The target is a bacterial ATP-dependent zinc protease, possibly a single domain of it.

Target sequence: MTGRKRQAGVELEAADLPVVGWREWVRLPDLCRPYIKAKIDTGARTSALHAHDMLIYTENGVEMVRFTIHPRQRNEEKAITITAPVIDHRHVRSSHGKTTFRPVILTTLELLGQRLPIELTLVGRHSMKFRMLIGRQALRGRFLVNTGESYLSGRLPRRTPAAREQSNTNIGEES

Starting nanobody, numbered sequentially along the chain: DVQLQASGGGSVQAGGSLRLSCVASQNNFENTPFGWYRQVPGSQRERVALITETLTLYAGSVEGRFTISRDNAKNSIYLQMNNLKPEDSAVYYCRAFADDDYWGQGTQVTVSS

In silico complex, binder last:
Amino acid sequence: MTGRKRQAGVELEAADLPVVGWREWVRLPDLCRPYIKAKIDTGARTSALHAHDMLIYTENGVEMVRFTIHPRQRNEEKAITITAPVIDHRHVRSSHGKTTFRPVILTTLELLGQRLPIELTLVGRHSMKFRMLIGRQALRGRFLVNTGESYLSGRLPRRTPAAREQSNTNIGEES
Amino acid sequence: DVQLQASGGGSVQAGGSLRLSCVASQNNFENTPFGWYRQVPGSQRERVALITETLTLYAGSVEGRFTISRDNAKNSIYLQMNNLKPEDSAVYYCRAFADDDYWGQGTQVTVSS
């Protein structure tokens, strides 16, 4: 089913906002190279990324988080360890009075070929079908959501030994 | 221990501009994230803008009108506020995201119709 976005967008709103599906392949270029499968979650204000082995520490007077992600859901994909400054905390108190910690970082999201800053909450829960959820902060004023479509930015590029990776770097895509 | 000194507030008519400044006593200024916040009496502080070494982020209500910037040589953070509206009236605070939360003393911005 092809969308009608070009014509409807021009007539309905002041700007021609690009359209994303309810799920997309995205990148977090400041954090890792691989694409990540993300769900568009208009019920959430801020975005979230599944991470584990989170460690909070201070480096030269700045609070930092070190954490590990698996961008792809296959067990054999490379785990990636990342560090970033903490810009906020989400604290969840259990019924037993223990507080759990969810750090927030500021990073770049690449969605539908466009790069924008986002707040990204690091969450340690497993069993998510998606490594990442994209909230309204990233979408408001920048994207429309077509709930009937998926992966409008295209399928994840196939990974082959050097040839495909060289093609991506040597072509220097201009668009 | 980080100390923050905010200045540049004042009164202006709607449509006008102001520039806020915040000088920080942070040795690792370049890698420290900072923010500007504002508060109207009876409300919680609202984040207006964030800046890290490489990124900025704005509240939707000020995007396109406000610009956060920094000068590493002067250990200073700025907030350029253009096309001011009466709803922008508030006390503005700078914040450092260091080993703890550090806040400036605030500077009043008043926008009249």

Every structure here is computed, and every gain or loss in binding is a model's assessment of the interface rather than a measurement.

## Threonine in place of Asp99

Putting threonine in place of Asp99, in the nanobody's CDR3 loop, is predicted to be neutral. Thr99 keeps the aspartate's backbone hydrogen bond with the target's Gly61 and adds hydrogen bonds to Thr58 and the Gly61 backbone. Next door, however, the binder's Ala98 loses its backbone bond with the target's Glu63. The gains and the loss may cancel, and the parent sequence stays as it is.

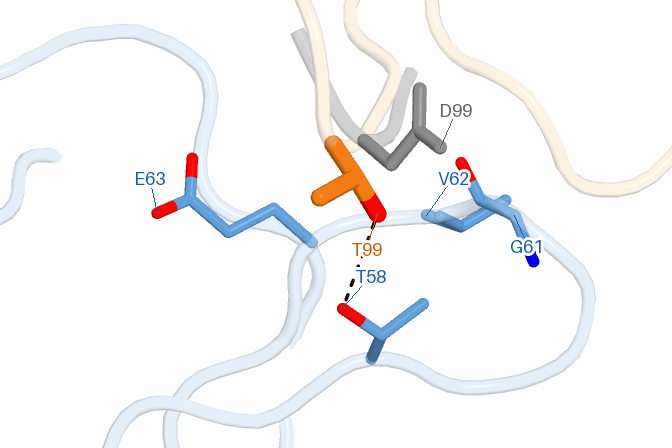
Threonine in place of Asp99 near Thr58, Gly61 and Glu63, with the old side chain in gray, the new one in orange and target residues in blue. Each close-up shows one of several predicted models, with close polar atoms joined by dashes; the text follows the consensus of the predictions, so the two can differ.

## Asparagine in place of Leu55

In CDR2, asparagine in place of Leu55 is predicted to be strongly deleterious. Leucine rests against the target's Leu106 and Thr107. Asparagine still reaches both and even adds a hydrogen bond to Thr108. A likely explanation is that this strand favors a nonpolar partner, and one hydrogen bond cannot repay the cost of pulling an amide away from water. Leu55 stays.

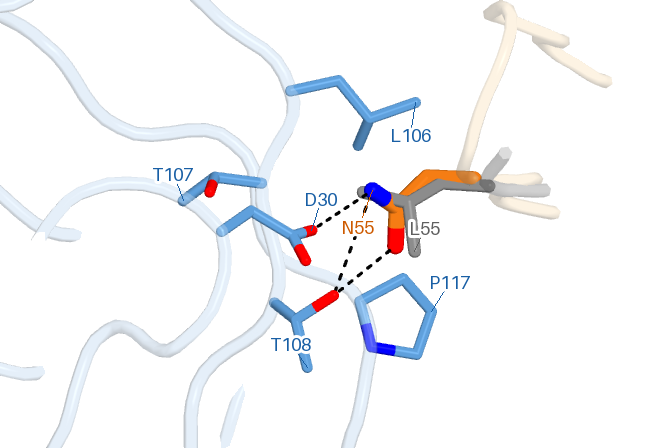
Asparagine in place of Leu55, with the target's Leu106, Thr107 and Thr108.

## Serine in place of Asn28

A variant with serine in place of Asn28, in CDR1, is predicted to be deleterious. Asparagine hydrogen-bonds to the backbone of the target's Asn60 and lies against both Asn60 and Val62. Serine preserves the interactions with Asn60 but loses Val62, which suggests that the shorter side chain covers too little of this turn. The change is dropped.

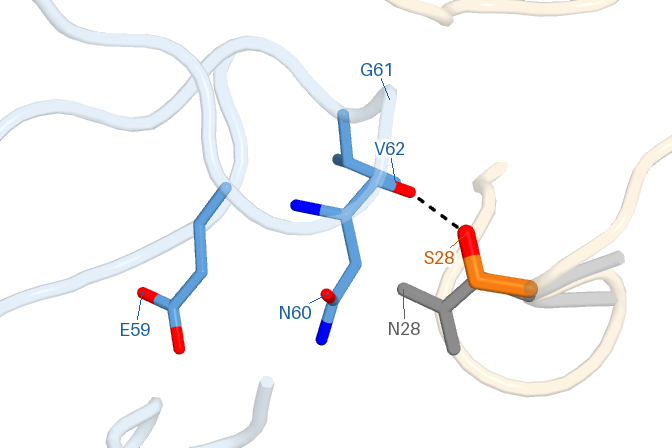
Serine in place of Asn28, beside the target's Asn60, Gly61 and Val62.

## Glycine in place of Asn28

With glycine in place of Asn28, the effect is predicted to be strongly deleterious. The model can no longer place the nanobody reliably, so there are no new contacts to read. Glycine has no side chain to offer Asn60 or Val62, and it may also loosen CDR1. Together with serine, it suggests that the penalty grows as this side chain shrinks. Asn28 remains.

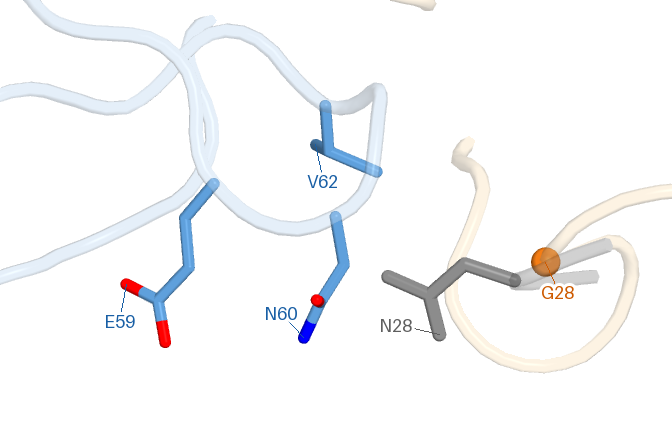
Glycine in place of Asn28, with the target's Glu59, Asn60 and Val62.

## Lysine in place of Thr56

Lysine in place of Thr56, in CDR2, is predicted to be neutral. Both residues only graze the target's Pro117. Although its neighbors Leu55 and Leu57 sit on the target, position 56 seems peripheral enough to accept a long, charged side chain without gain or loss. The parent sequence keeps threonine.

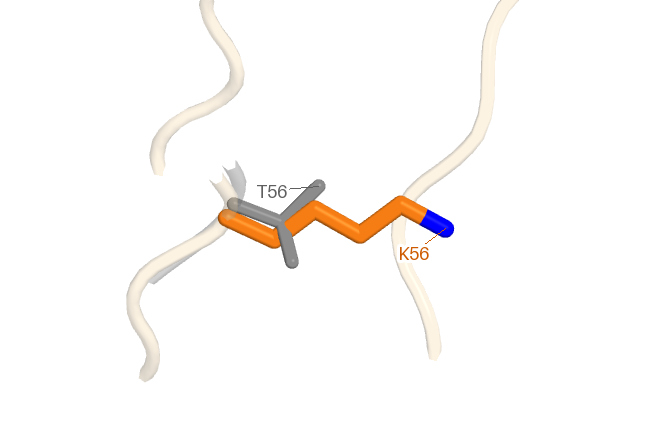
Lysine in place of Thr56, with no target residue near enough to be drawn.

## Tyrosine in place of Pro33

Introducing tyrosine in place of Pro33, in CDR1, is predicted to be strongly deleterious. Proline's compact ring nestles against the target's Pro85 and Ile87, whereas the tyrosine variant has no dependable binding arrangement. An aromatic ring might seem a good match for this nonpolar patch, but there may be no room for it. Losing proline's restraint on the backbone could also matter. The change is discarded.

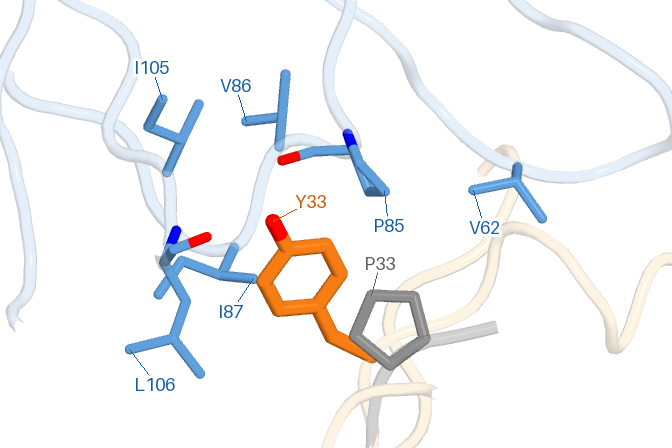
Tyrosine in place of Pro33, overlaid on the parent's pose near the target's Pro85 and Ile87.

## Tryptophan in place of Pro33

Tryptophan in place of Pro33 is also predicted to be strongly deleterious. Again the model cannot settle on a complex, so nothing can be seen to replace proline's contacts with Pro85 and Ile87. Tryptophan is bulkier than tyrosine and likewise frees the backbone, so both explanations still apply. Proline stays.

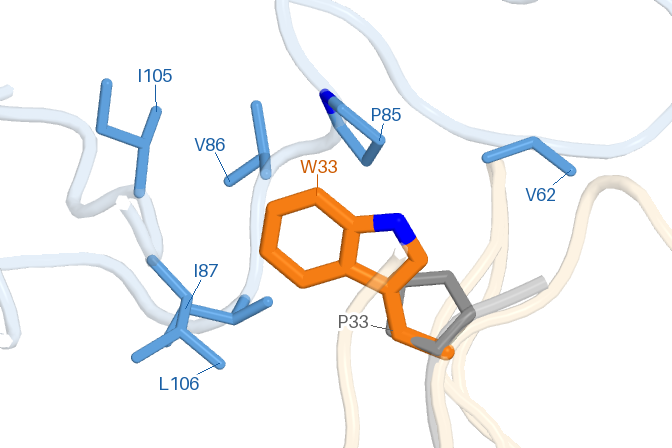
Tryptophan in place of Pro33, superimposed on the parent's pose beside the target's Pro85, Val86 and Ile87.

## Glycine in place of Asp100

Back in CDR3, glycine in place of Asp100 is predicted to be beneficial. Neither residue makes a consistent contact with the target, so the contacts do not explain the gain. Glycine may let the loop bend more comfortably, or removing a negative charge may help near the target's acidic Glu59 and Glu63. The Gly100 variant becomes the parent sequence.

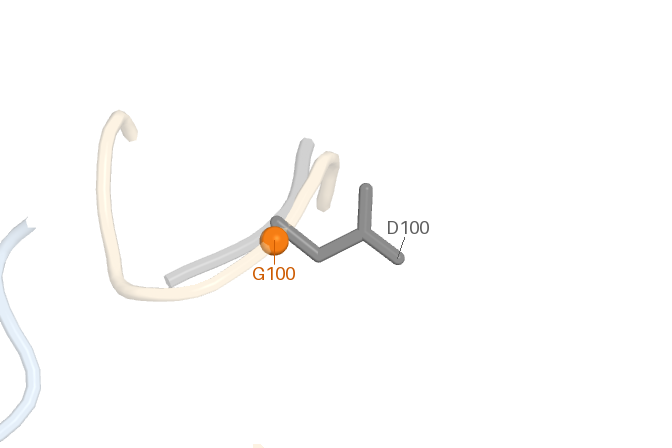
Glycine in place of Asp100, with no target residue within drawing range.

## Lysine in place of Leu55

On this new parent, lysine in place of Leu55 is predicted to be strongly deleterious. The nanobody docks differently, and Lys55 forms a salt bridge with the target's Asp88 instead of lying against Leu106 and Thr107. That bridge belongs to another, less favorable arrangement, so it is no addition to the existing interface. Both polar replacements point to a need for nonpolar contact here, and leucine is retained.

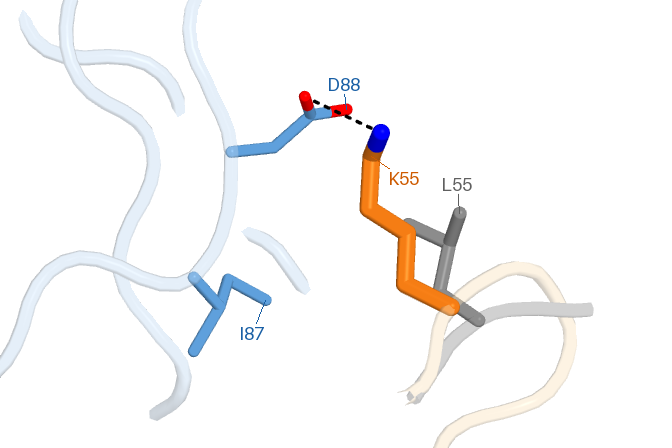
Lysine in place of Leu55 near the target's Ile87 and Asp88, with the parent binder overlaid on the new pose.

## Tryptophan in place of Asn31

The prediction for tryptophan in place of Asn31, in CDR1, is strongly deleterious. Asparagine only brushes the target's Val62, while tryptophan ends up against Arg140 and Gly141 with the nanobody in a different pose. Perhaps the original arrangement cannot accommodate so large a ring. A lightly engaged position does not necessarily have space to fill, and Asn31 is kept.

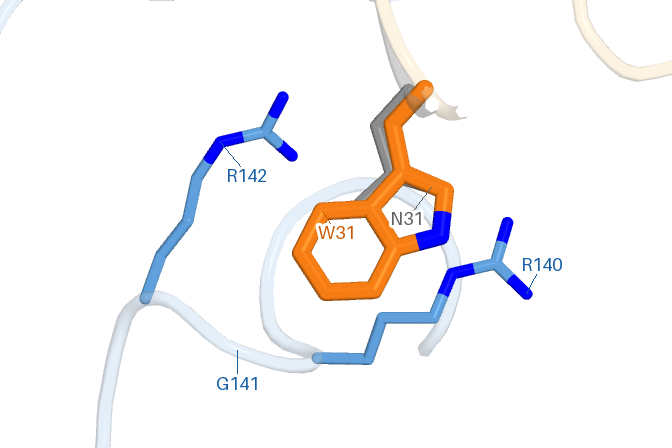
Tryptophan in place of Asn31 beside the target's Arg140, Gly141 and Arg142, with the parent binder superimposed on the new pose.

## Tyrosine in place of Pro33, with Gly100

Tyrosine in place of Pro33, now in the parent that carries Gly100, is again predicted to be strongly deleterious. Where proline meets the target's Pro85 and Ile87, tyrosine leaves the model unsure how the proteins fit together. Whatever Gly100 contributes, it does not rescue this change, which is dropped once more.

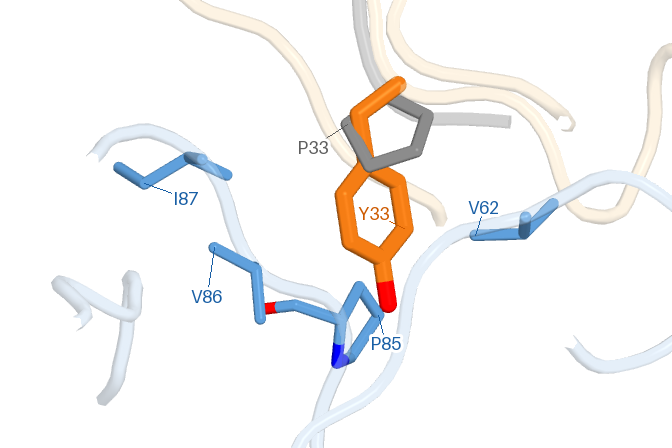
Tyrosine in place of Pro33 in the Gly100 background, laid over the parent's pose near the target's Val62, Pro85 and Ile87.

## Asparagine in place of Asp99

Asparagine in place of Asp99 is predicted to be neutral. The side chain trades contact with the target's Gly61 for contact with Thr58, while the backbone hydrogen bond with Gly61 persists. Aspartate, threonine and asparagine all make that bond, suggesting that the main chain matters more here than the side chain or its charge. The parent keeps Asp99.

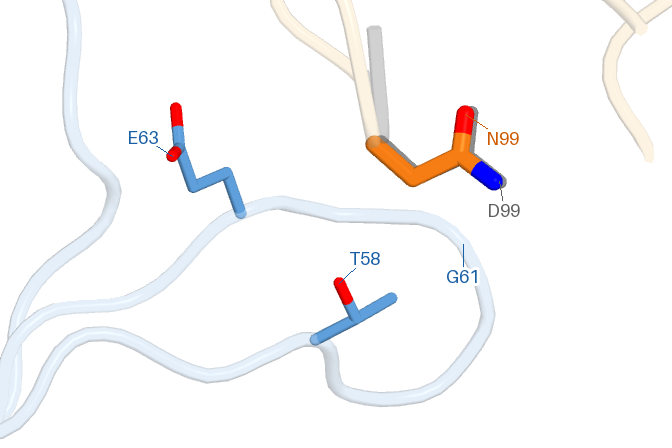
Asparagine in place of Asp99, with the target's Thr58, Gly61 and Glu63.

## Isoleucine in place of Pro33

For isoleucine in place of Pro33, the predicted effect is strongly deleterious. Isoleucine is nonpolar and smaller than the aromatics, yet it too yields no trustworthy complex. Hydrophobicity alone therefore seems insufficient against the target's Pro85 and Ile87. All three replacements are larger than proline and lack its backbone restraint, so either feature could be responsible. Pro33 stays.

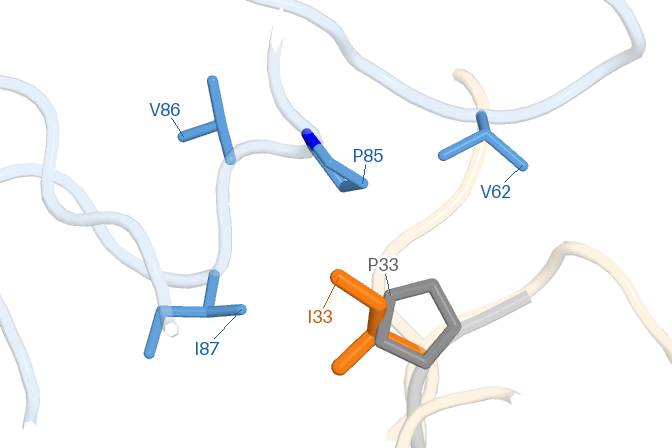
Isoleucine in place of Pro33, overlaid on the parent's pose by the target's Pro85, Val86 and Ile87.

## Lysine in place of Phe97

Lysine in place of Phe97, in CDR3, is predicted to be beneficial. Phenylalanine leans on the target's Ile87. Lysine keeps that contact, adds Val86 and forms a salt bridge with the target's Glu63. Its hydrocarbon stem and charged tip appear to suit a nonpolar patch with an acid at its edge.

Other binder residues gain too: Leu50 now meets Ile87 and Leu106, and Arg95 hydrogen-bonds to the Ile87 backbone. Removing the ring may let the surfaces settle closer, so the salt bridge need not be the whole explanation. Lys97 joins Gly100 in the parent sequence.

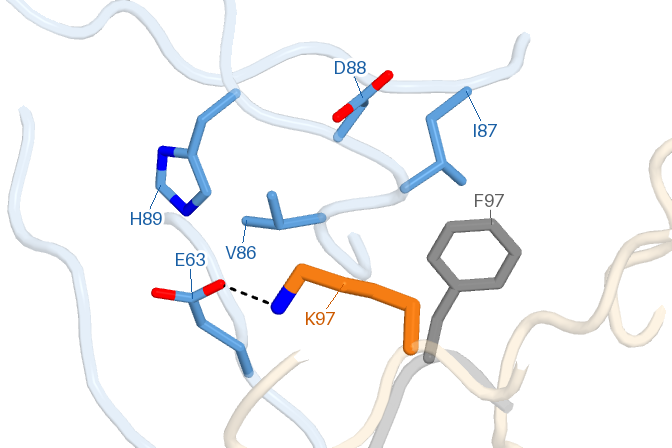
Lysine in place of Phe97, with the target's Glu63, Val86 and Ile87.

## Glycine in place of Ala98

One position along, glycine in place of Ala98 is predicted to be neutral. Both residues form a backbone hydrogen bond with the target's Glu63. That bond needs no side chain, which probably explains why the methyl group is dispensable. With nothing gained, alanine remains.

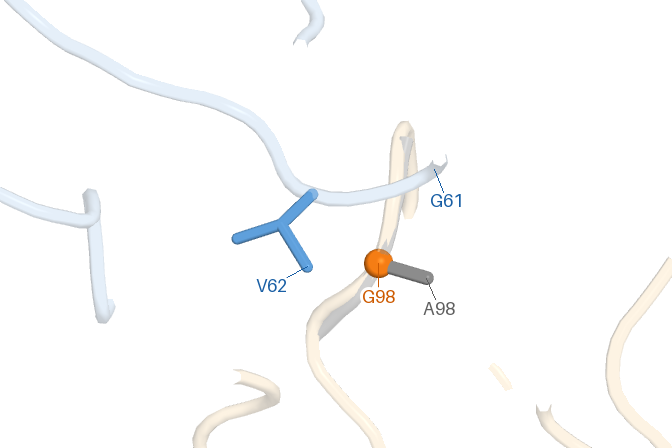
Glycine in place of Ala98, near the target's Gly61 and Val62.

## Arginine in place of Gln26

In CDR1, arginine in place of Gln26 is predicted to be neutral. Glutamine hydrogen-bonds to the backbone of the target's Gly61, and arginine reaches the backbones of both Gly61 and Asn60. Meanwhile the binder's Asn28 loses its contact with Val62, possibly offsetting the extra bond. The parent keeps Gln26.

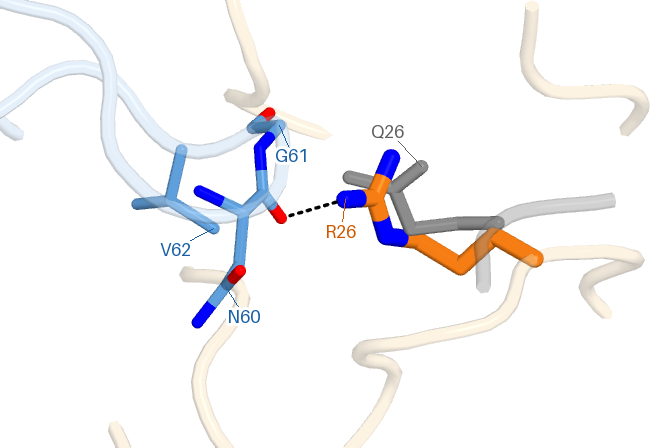
Arginine in place of Gln26, with the target's Asn60, Gly61 and Val62.

## What this target wants

The best design carries glycine in place of Asp100 and lysine in place of Phe97. It has a confidently modelled interface and is predicted to bind much better than the starting nanobody.

Final sequence: DVQLQASGGGSVQAGGSLRLSCVASQNNFENTPFGWYRQVPGSQRERVALITETLTLYAGSVEGRFTISRDNAKNSIYLQMNNLKPEDSAVYYCRAKADGDYWGQGTQVTVSS

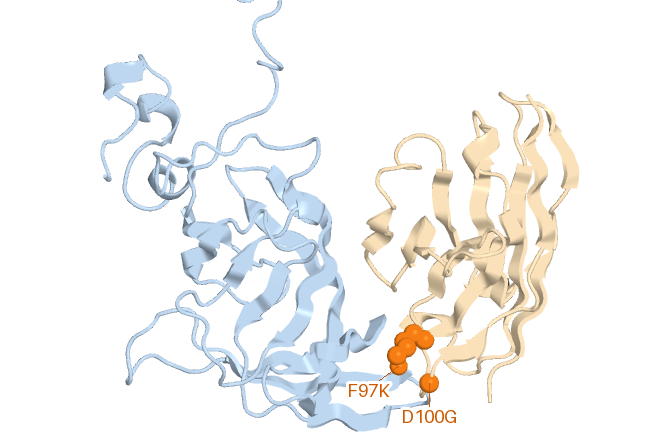
The final complex, with the target in pale blue, the binder in pale orange and the changed side chains as orange spheres.

The predictions favor nonpolar cover for the target's Pro85, Ile87, Leu106 and Pro117, supplied by the binder's Pro33, Leu50, Leu55 and Leu57, with Thr52 alongside. Of these, only positions 33 and 55 were varied, and both are best left as they are.

Around that patch, the modelled interface pairs opposite charges. The binder's Lys97, Arg95 and Arg47 meet the target's Glu63, Asp88 and Glu119, respectively, and the binder's own Glu63 meets the target's Arg142. Position 97 favors lysine, which offers both nonpolar contact and charge, over phenylalanine.

The target's stretch from Asn60 to Glu63 takes hydrogen bonds to its backbone. Position 28 favors asparagine, which also reaches Val62, while position 26 accepts either glutamine or arginine. Positions 98 and 99 bond through their main chain and tolerate the small side chains tried, and position 100 favors glycine over aspartate.

The predictions argue against larger residues at 33, polar or charged ones at 55, shorter ones at 28 and tryptophan at 31. They also give little reward for a new hydrogen bond or salt bridge that comes at the expense of the existing fit.